Recognition of Immunity Protein 50 by a Helical Minibinder

The site on Streptomyces Immunity protein 50 posed a problem of mixed chemistry. Assembled from helices, strands and loops, it placed aliphatic and aromatic side chains beside amides, hydroxyls and a lysine. A partner for such a surface had to cover the nonpolar groups while leaving the polar ones either hydrogen-bonded or open to water.

Target sequence: MSWTSFLTNPVGIETIYGGHPPELAAVPLHAVDFSREGPLLTLRFDMPSYPETPPKKWSVQGFDTAQVTMALAGVRTVSLTGFTSDPVVDIVLSGGDGVAVEICSDSVQLQASAAVVYIAQISGYRTAGAAGSA

Starting binder, 66 residues: ELPKLKSAIRELERLLNEHPDPDLRAKLEFYQRQANDGGITAEKIRLYLNQINAVIAQIKLLVELN

This is the structural model for those sequences.
Amino acid sequence: MSWTSFLTNPVGIETIYGGHPPELAAVPLHAVDFSREGPLLTLRFDMPSYPETPPKKWSVQGFDTAQVTMALAGVRTVSLTGFTSDPVVDIVLSGGDGVAVEICSDSVQLQASAAVVYIAQISGYRTAGAAGSA
Amino acid sequence: ELPKLKSAIRELERLLNEHPDPDLRAKLEFYQRQANDGGITAEKIRLYLNQINAVIAQIKLLVELN
Repeated sequence: MSWTSFLTNPVGIETIYGGHPPELAAVPLHAVDFSREGPLLTLRFDMPSYPETPPKKWSVQGFDTAQVTMALAGVRTVSLTGFTSDPVVDIVLSGGDGVAVEICSDSVQLQASAAVVYIAQISGYRTAGAAGSA
Repeated sequence: ELPKLKSAIRELERLLNEHPDPDLRAKLEFYQRQANDGGITAEKIRLYLNQINAVIAQIKLLVELN
């Protein structure tokens, strides 16, 4: 079962990946943000692969990376152990009382549950090395 | 926080007037009825607000990505 089935709003991410979004394995995690307003937990990470049929606006910009901001809204529980300046993690969603999110690597463990999990933003960018190597 | 819920409902309605979607219109109508229910609980207000924000995000993502 795809991780997107646990999202309240799966259509955006599923559309750009042709209905076959990759598993969230070995993804660069750029930010974890907590806010008491919600309460809200926000995860910003790169997708493990660039979509084969990217949005037209991305193609004209020469992007090679898709970045996602995932929102956990109505957070009920959260625990975070560890964190580094460059975490590469696996992200797993599961059902239960709401939606559970687990983030794992050798150095980072995050477990959270929330009433609603959704994609707040999908953006493209170009890694600096790809353009500058010539 | 009923005013925040009603504000989110107005934003969702604005987006659906511009980008029609019958399934999401049905959700909008559900949220409108719930916000006008004098017995709505704070827990329901928070849940519906969170759900509406997710739906708003979907509409905006599809517009932006197209």

The binder met the target with its third helix. Binder N50 lay against target A73 and V116, binder A54 and A57 against target Y118, and binder Q58 and L62 against target V11. Binder L61 rested on a target strand, and binder L65 reached target I16, P55 and W58. All structures and outcomes described here were computed, and none was confirmed by experiment. Each step was applied to the running best and judged against it.

1. The model indicated that L61I strengthened the interface with the target. Leucine and isoleucine both packed against the same strand residues, target I119, Q121 and I122, so the contacts alone did not explain the gain. The two are isomers, and branching nearer the backbone may have fitted the strand surface more closely. The mutation was carried forward.

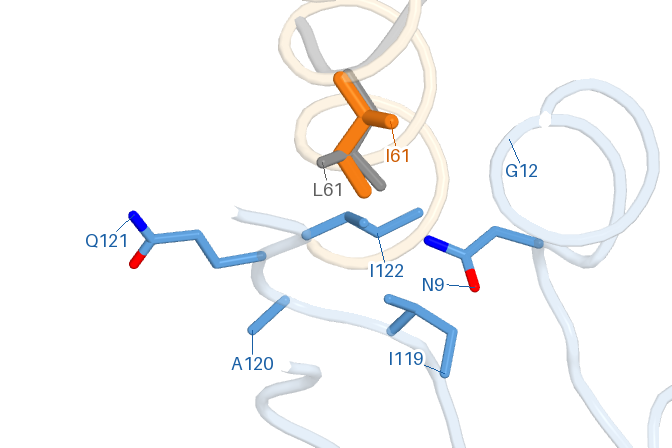
L61I near target I119, Q121 and I122, with the old side chain in gray, the new one in orange and target residues in blue. These views use one predicted model apiece and draw its polar contacts as dashes; the text counts only contacts that most of the models share.

2. With N53I, the binder was predicted to hold the target about as firmly. The asparagine, on the third helix, had only grazed target Y118, whereas isoleucine packed against it. An aliphatic group is a reasonable partner for an aromatic ring, but this contact apparently added little, and N53 was retained.

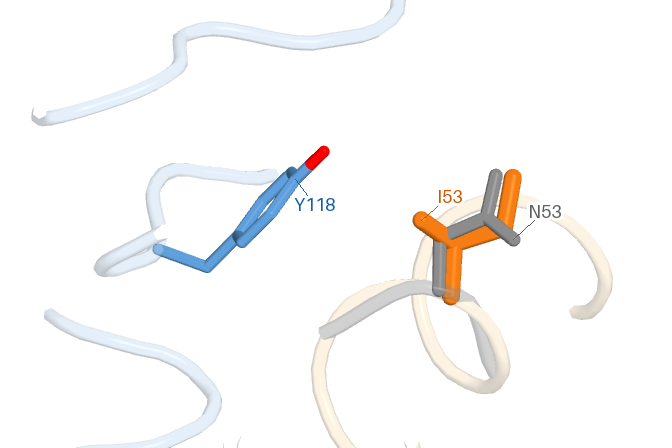
N53I beside target Y118.

3. The mutation I61M was made, and the computed outcome for binding was a decline. Methionine still reached target I119, Q121 and I122. Since leucine, isoleucine and methionine all had the same partners, shape was the likelier distinction: the compact, β-branched isoleucine may have settled on the strand with less loss of freedom than either alternative. I61 stayed.

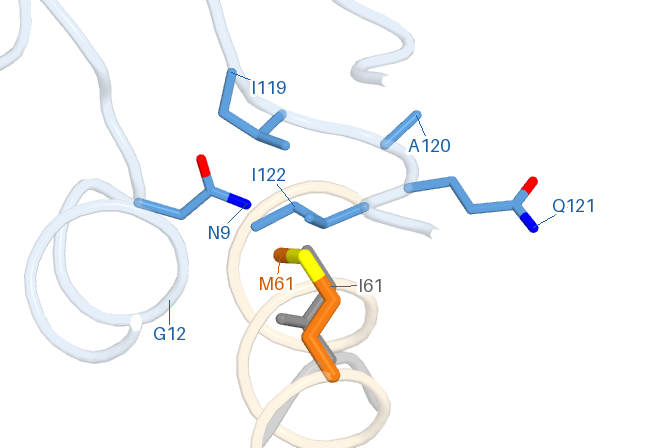
I61M alongside target I119, A120, Q121 and I122.

4. In short, V55Y was expected to give better binding. Valine at this third-helix position had made no lasting contact, while the longer tyrosine reached T8 in a target loop. Binder Q58 lost its hydrogen bond to the backbone of target V11, but the new packing, plausibly of the broad ring against the threonine, seemed to outweigh that loss. Y55 joined I61 in the running best.

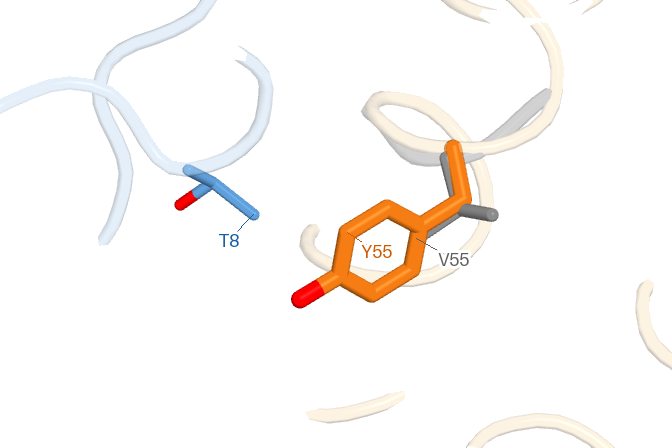
V55Y beside target T8.

5. The binder with R46A roughly matched the running best in predicted binding. Although position 46 belonged to the third helix, neither arginine nor alanine engaged the target steadily, so removing the long, charged side chain cost no interaction. The mutation was not kept.

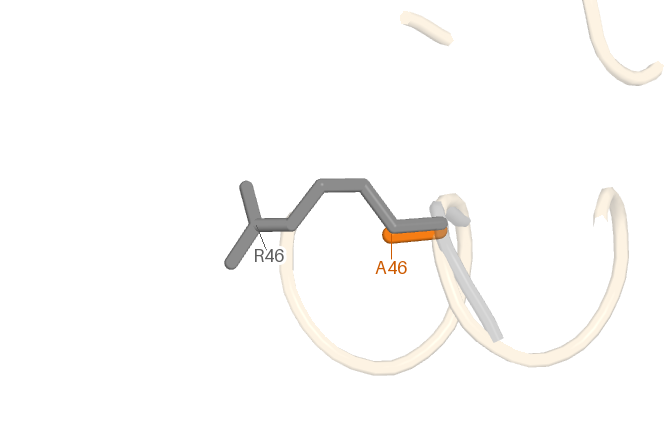
R46A, with no target residue near enough to be drawn.

6. According to the model, E64D left the strength of the interface essentially intact. In the running best, this glutamate near the end of the third helix only brushed target K57. With aspartate, which kept the charge on a shorter chain, the binder backbone formed a hydrogen bond to that lysine. The bond brought no evident advantage, and E64 remained.

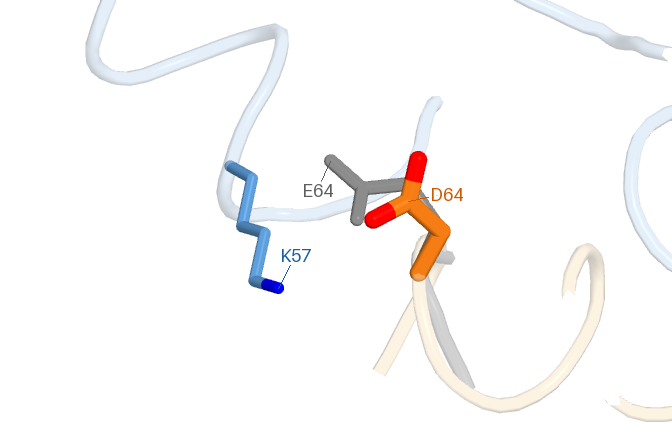
E64D beside target K57.

7. With A54L, the modelled binder held the target far less firmly. Alanine had nestled against target T8, N9 and Y118, with its backbone hydrogen-bonded to N9. Leucine touched the same residues, but the hydrogen bond disappeared and the binder shifted, probably because the larger side chain lacked room. Binder N50, Y55 and Q58 lost their packing on target V116, T8 and V11, respectively. New contacts, including a salt bridge from binder K4 to target E37, did not compensate, and A54 was retained.

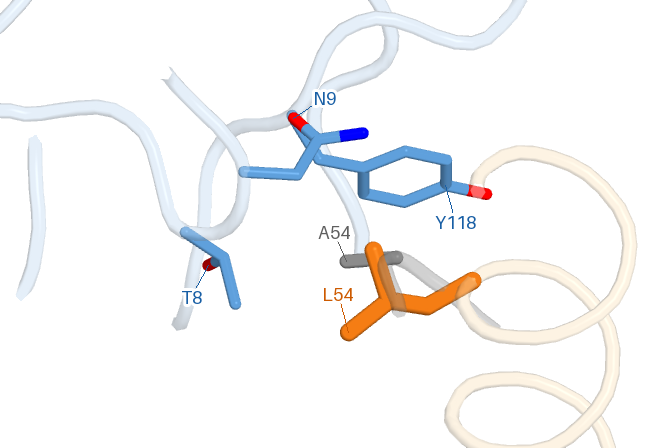
A54L among target T8, N9 and Y118.

8. The binder received L49T, and the predicted outcome was little change. A nonpolar side chain on the third helix became smaller and more polar, but neither version had a stable partner on the target. The running best kept L49.

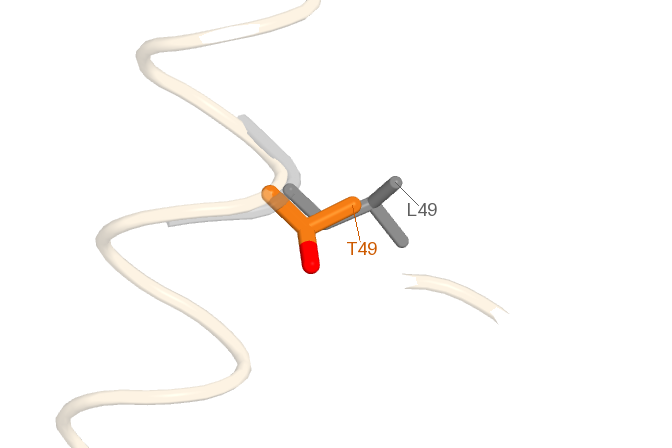
L49T, with no target residue within drawing distance.

9. The forecast for V63I was, in brief, no real change in binding. Valine, late in the third helix, made only glancing contact with target K57, and the extra carbon of isoleucine did not turn this into firm packing. The mutation was set aside.

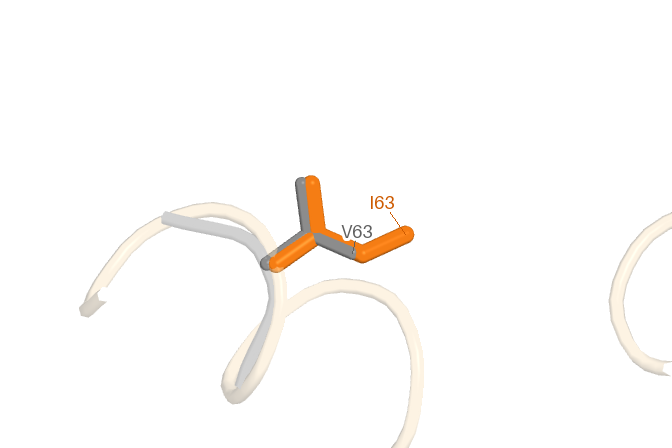
V63I, with no target residue close enough to appear.

10. The binder with N53R was computed to be about level with the running best. Like asparagine, arginine merely skimmed target Y118, although its cationic group can stack on aromatic rings. Elsewhere, binder E64 gained a salt bridge to target K57 without clear benefit. Together with step 2, this suggested that position 53 was peripheral, and N53 stayed.

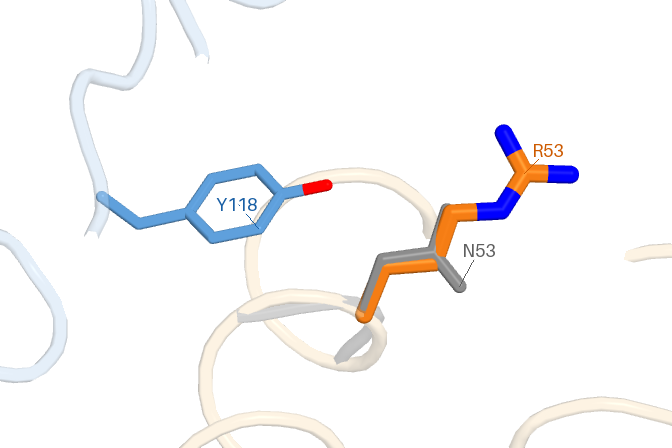
N53R next to target Y118.

11. In the model, N50F left the interface about as strong as before. Asparagine had rested on target A73 and V116, and phenylalanine kept both while extending to target G38 and G74. Glycines expose backbone on which a flat ring can lie, yet the wider coverage brought no gain, for reasons the contacts did not reveal. N50 was retained.

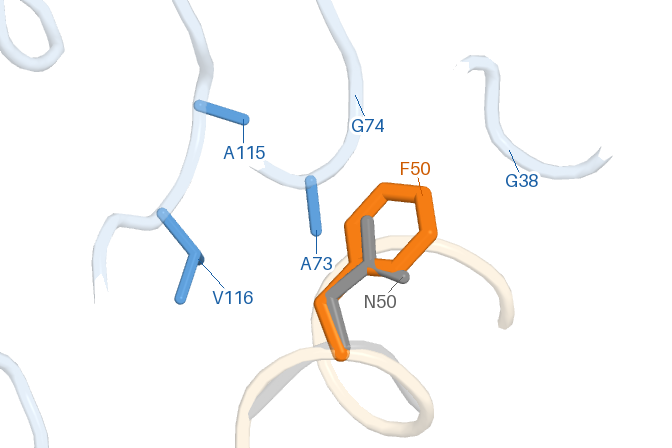
N50F near target G38, A73, G74, A115 and V116.

12. With Q32K, the binder was expected to hold the target much as before. This position lay on the second helix, and neither the neutral amide nor the positively charged amine made persistent contact with the target. The mutation was not carried forward.

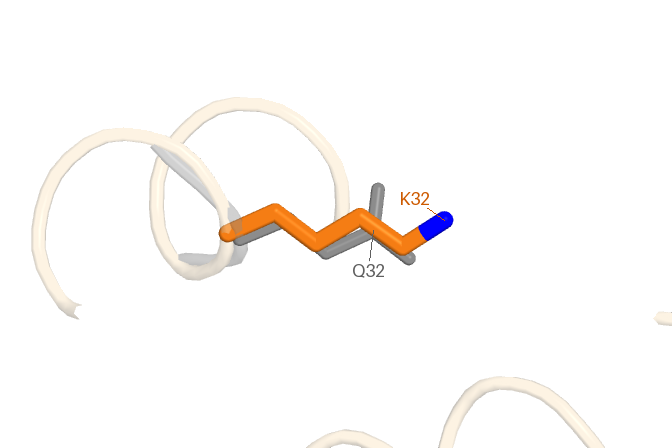
Q32K, with no target residue near enough to be shown.

13. The mutation Q58N was introduced, and the predicted outcome was a steep decline. Glutamine had stretched from the third helix across target N9 and V11. Asparagine, shorter by a methylene, kept N9 and hydrogen-bonded to the backbone of target G12, but no longer packed on V11. Because the amide was conserved, reach appeared to be what this position required. Q58 remained.

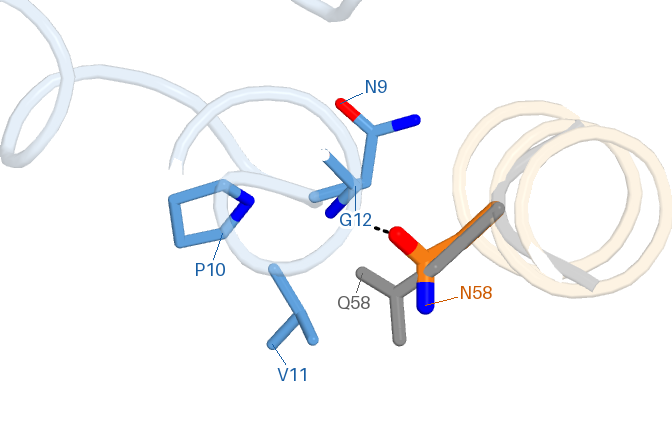
Q58N near target N9, P10, V11 and G12.

14. Put briefly, A54W was predicted to give much worse binding. Tryptophan hydrogen-bonded to target T8 and lay against target Y118, but gave up both the packing and the backbone hydrogen bond with target N9. The binder moved, separating its N50 from target A73 and V116 and its Y55 from target T8, while picking up contacts with target R36 and E37. As with leucine, bulk seemed to have pried the helix from its seat, and the mutation was dropped.

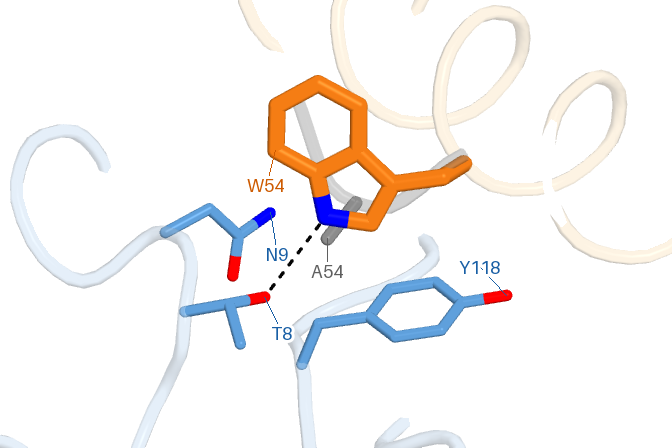
A54W among target T8, N9 and Y118.

15. The binder with A54Q fell far short of the running best in predicted binding. Glutamine also hydrogen-bonded to target T8 and packed on target Y118, and again the backbone bond to target N9 was lost. Binder N50, Y55 and Q58 came away from target V116, T8 and N9, respectively, and new salt bridges to target E37 and K57 did not make up the difference. Aliphatic, aromatic and polar replacements had fared alike, which pointed to size as the cause. A54 stayed.

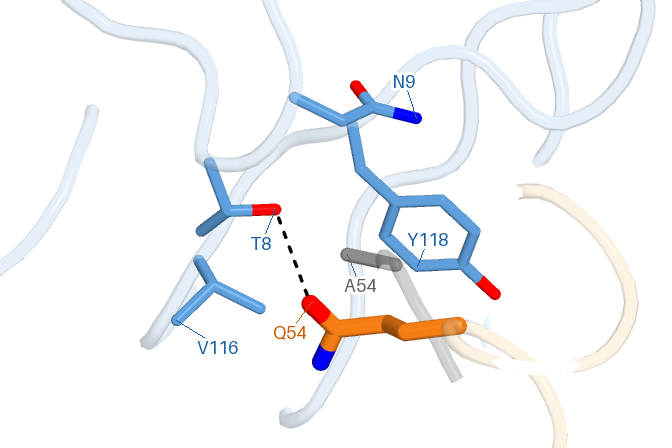
A54Q near target T8, N9, V116 and Y118.

16. The model indicated that Y55T greatly weakened the interface. Threonine lost the contact with target T8, while binder Q58 regained its hydrogen bond to the backbone of target V11, reversing the exchange of step 4. Threonine and valine are both short and β-branched, and neither seemed able to span the gap to the target loop. Y55 was kept.

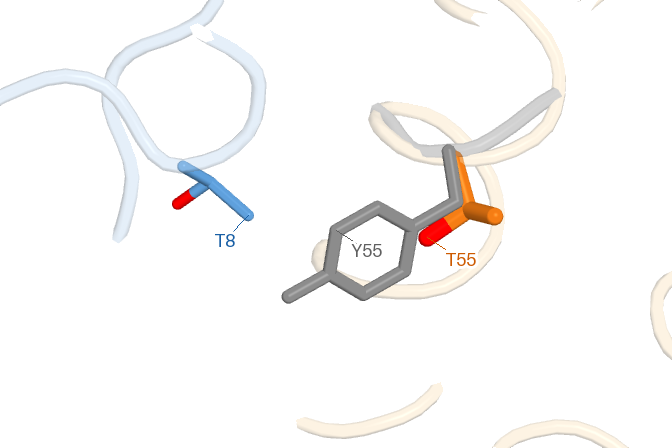
Y55T beside target T8.

17. With L62A, the binder held the target about as firmly in the prediction. Trimming this third-helix leucine removed its packing on target V11, and binder L65 lost touch with target I16. Losing nonpolar contact usually carries a cost, so these contacts presumably contributed little. L62 remained in the running best.

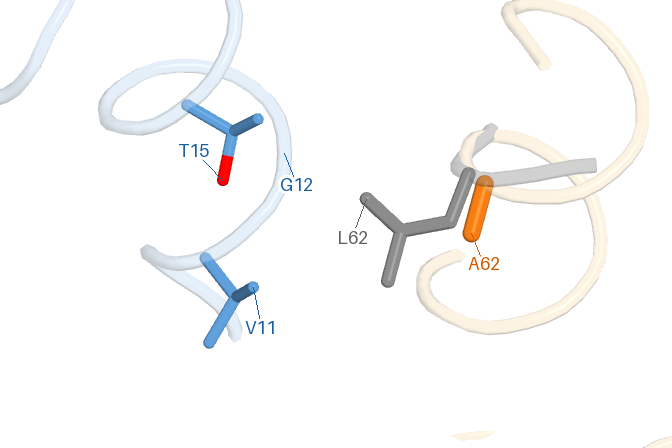
L62A near target V11, G12 and T15.

18. The mutation N50Y was made, and computed binding was essentially unchanged. Tyrosine retained target A73 and V116, added target G38, G74 and A115, and formed a hydrogen bond to the backbone of G38. As with phenylalanine, a larger footprint at this end of the interface earned no clear advantage, and the mutation was not adopted.

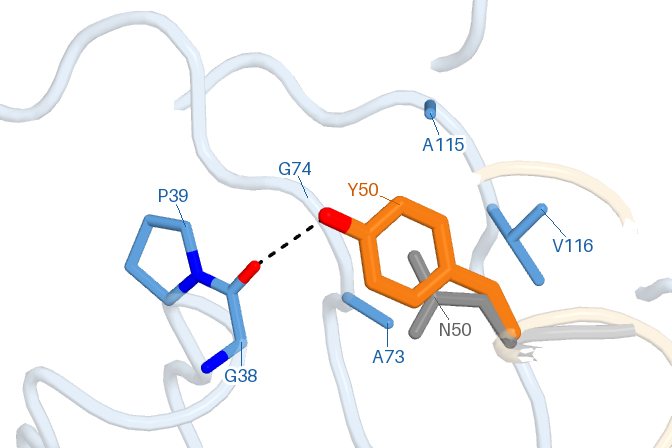
N50Y near target G38, A73, G74, A115 and V116.

19. The prediction for L62M was, in short, little change in binding. Methionine preserved the contact that leucine had made with target V11, and its longer chain also reached target T15. With alanine tolerated too, position 62 appeared fairly indifferent to side-chain size. The running best stood.

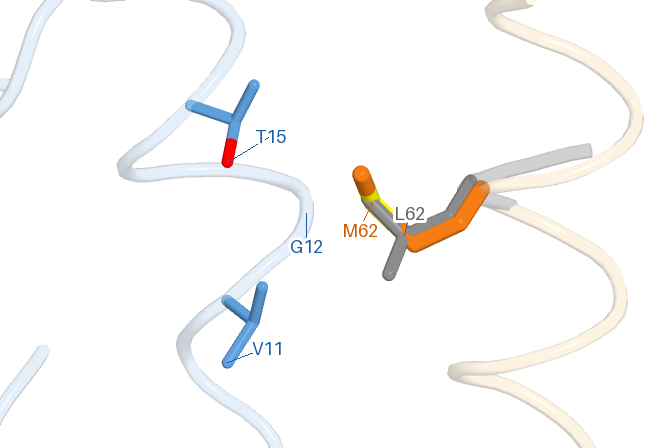
L62M alongside target V11, G12 and T15.

The best design overall carried L61I and V55Y. It ranked far above the start in predicted binding, and its interface was modelled with confidence.

Final sequence: ELPKLKSAIRELERLLNEHPDPDLRAKLEFYQRQANDGGITAEKIRLYLNQINAYIAQIKILVELN

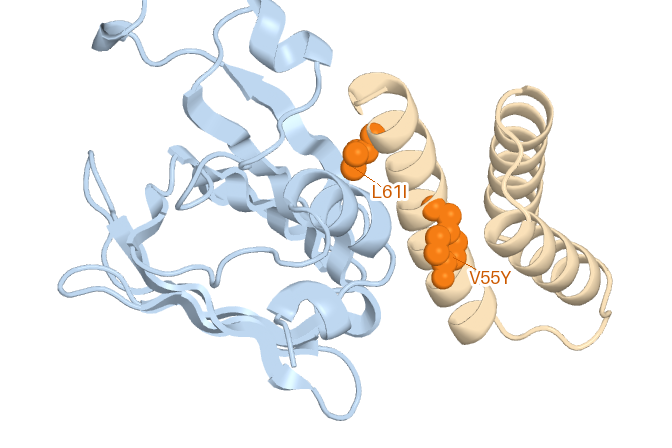
The whole final complex, with the target in pale blue, the binder in pale orange and the side chains changed by V55Y and L61I as orange spheres.

The predictions favored a helix seated closely against the target, with binder positions 54, 55, 58 and 61 carrying the interface. Position 54 called for a side chain as small as alanine, which let the backbone hydrogen-bond to target N9. Position 55 did best with tyrosine, long enough to reach target T8, and position 58 with glutamine, long enough to cover target N9 and V11. Position 61 preferred β-branched isoleucine to leucine or methionine against target I119, Q121 and I122. Binder A57, on target Y118 and A120, and binder L65, on target I16, P55 and W58, supplied further packing, but were never varied.

The changes to avoid were added bulk at binder position 54 and shortened side chains at 55 or 58. The mutations tried at binder positions 50, 53 and 62 to 64, and those out of contact with the target, made little predicted difference. Extra hydrogen bonds and salt bridges were a poor guide on this surface, where the predictions favored side chains whose length and shape suited the center of the site.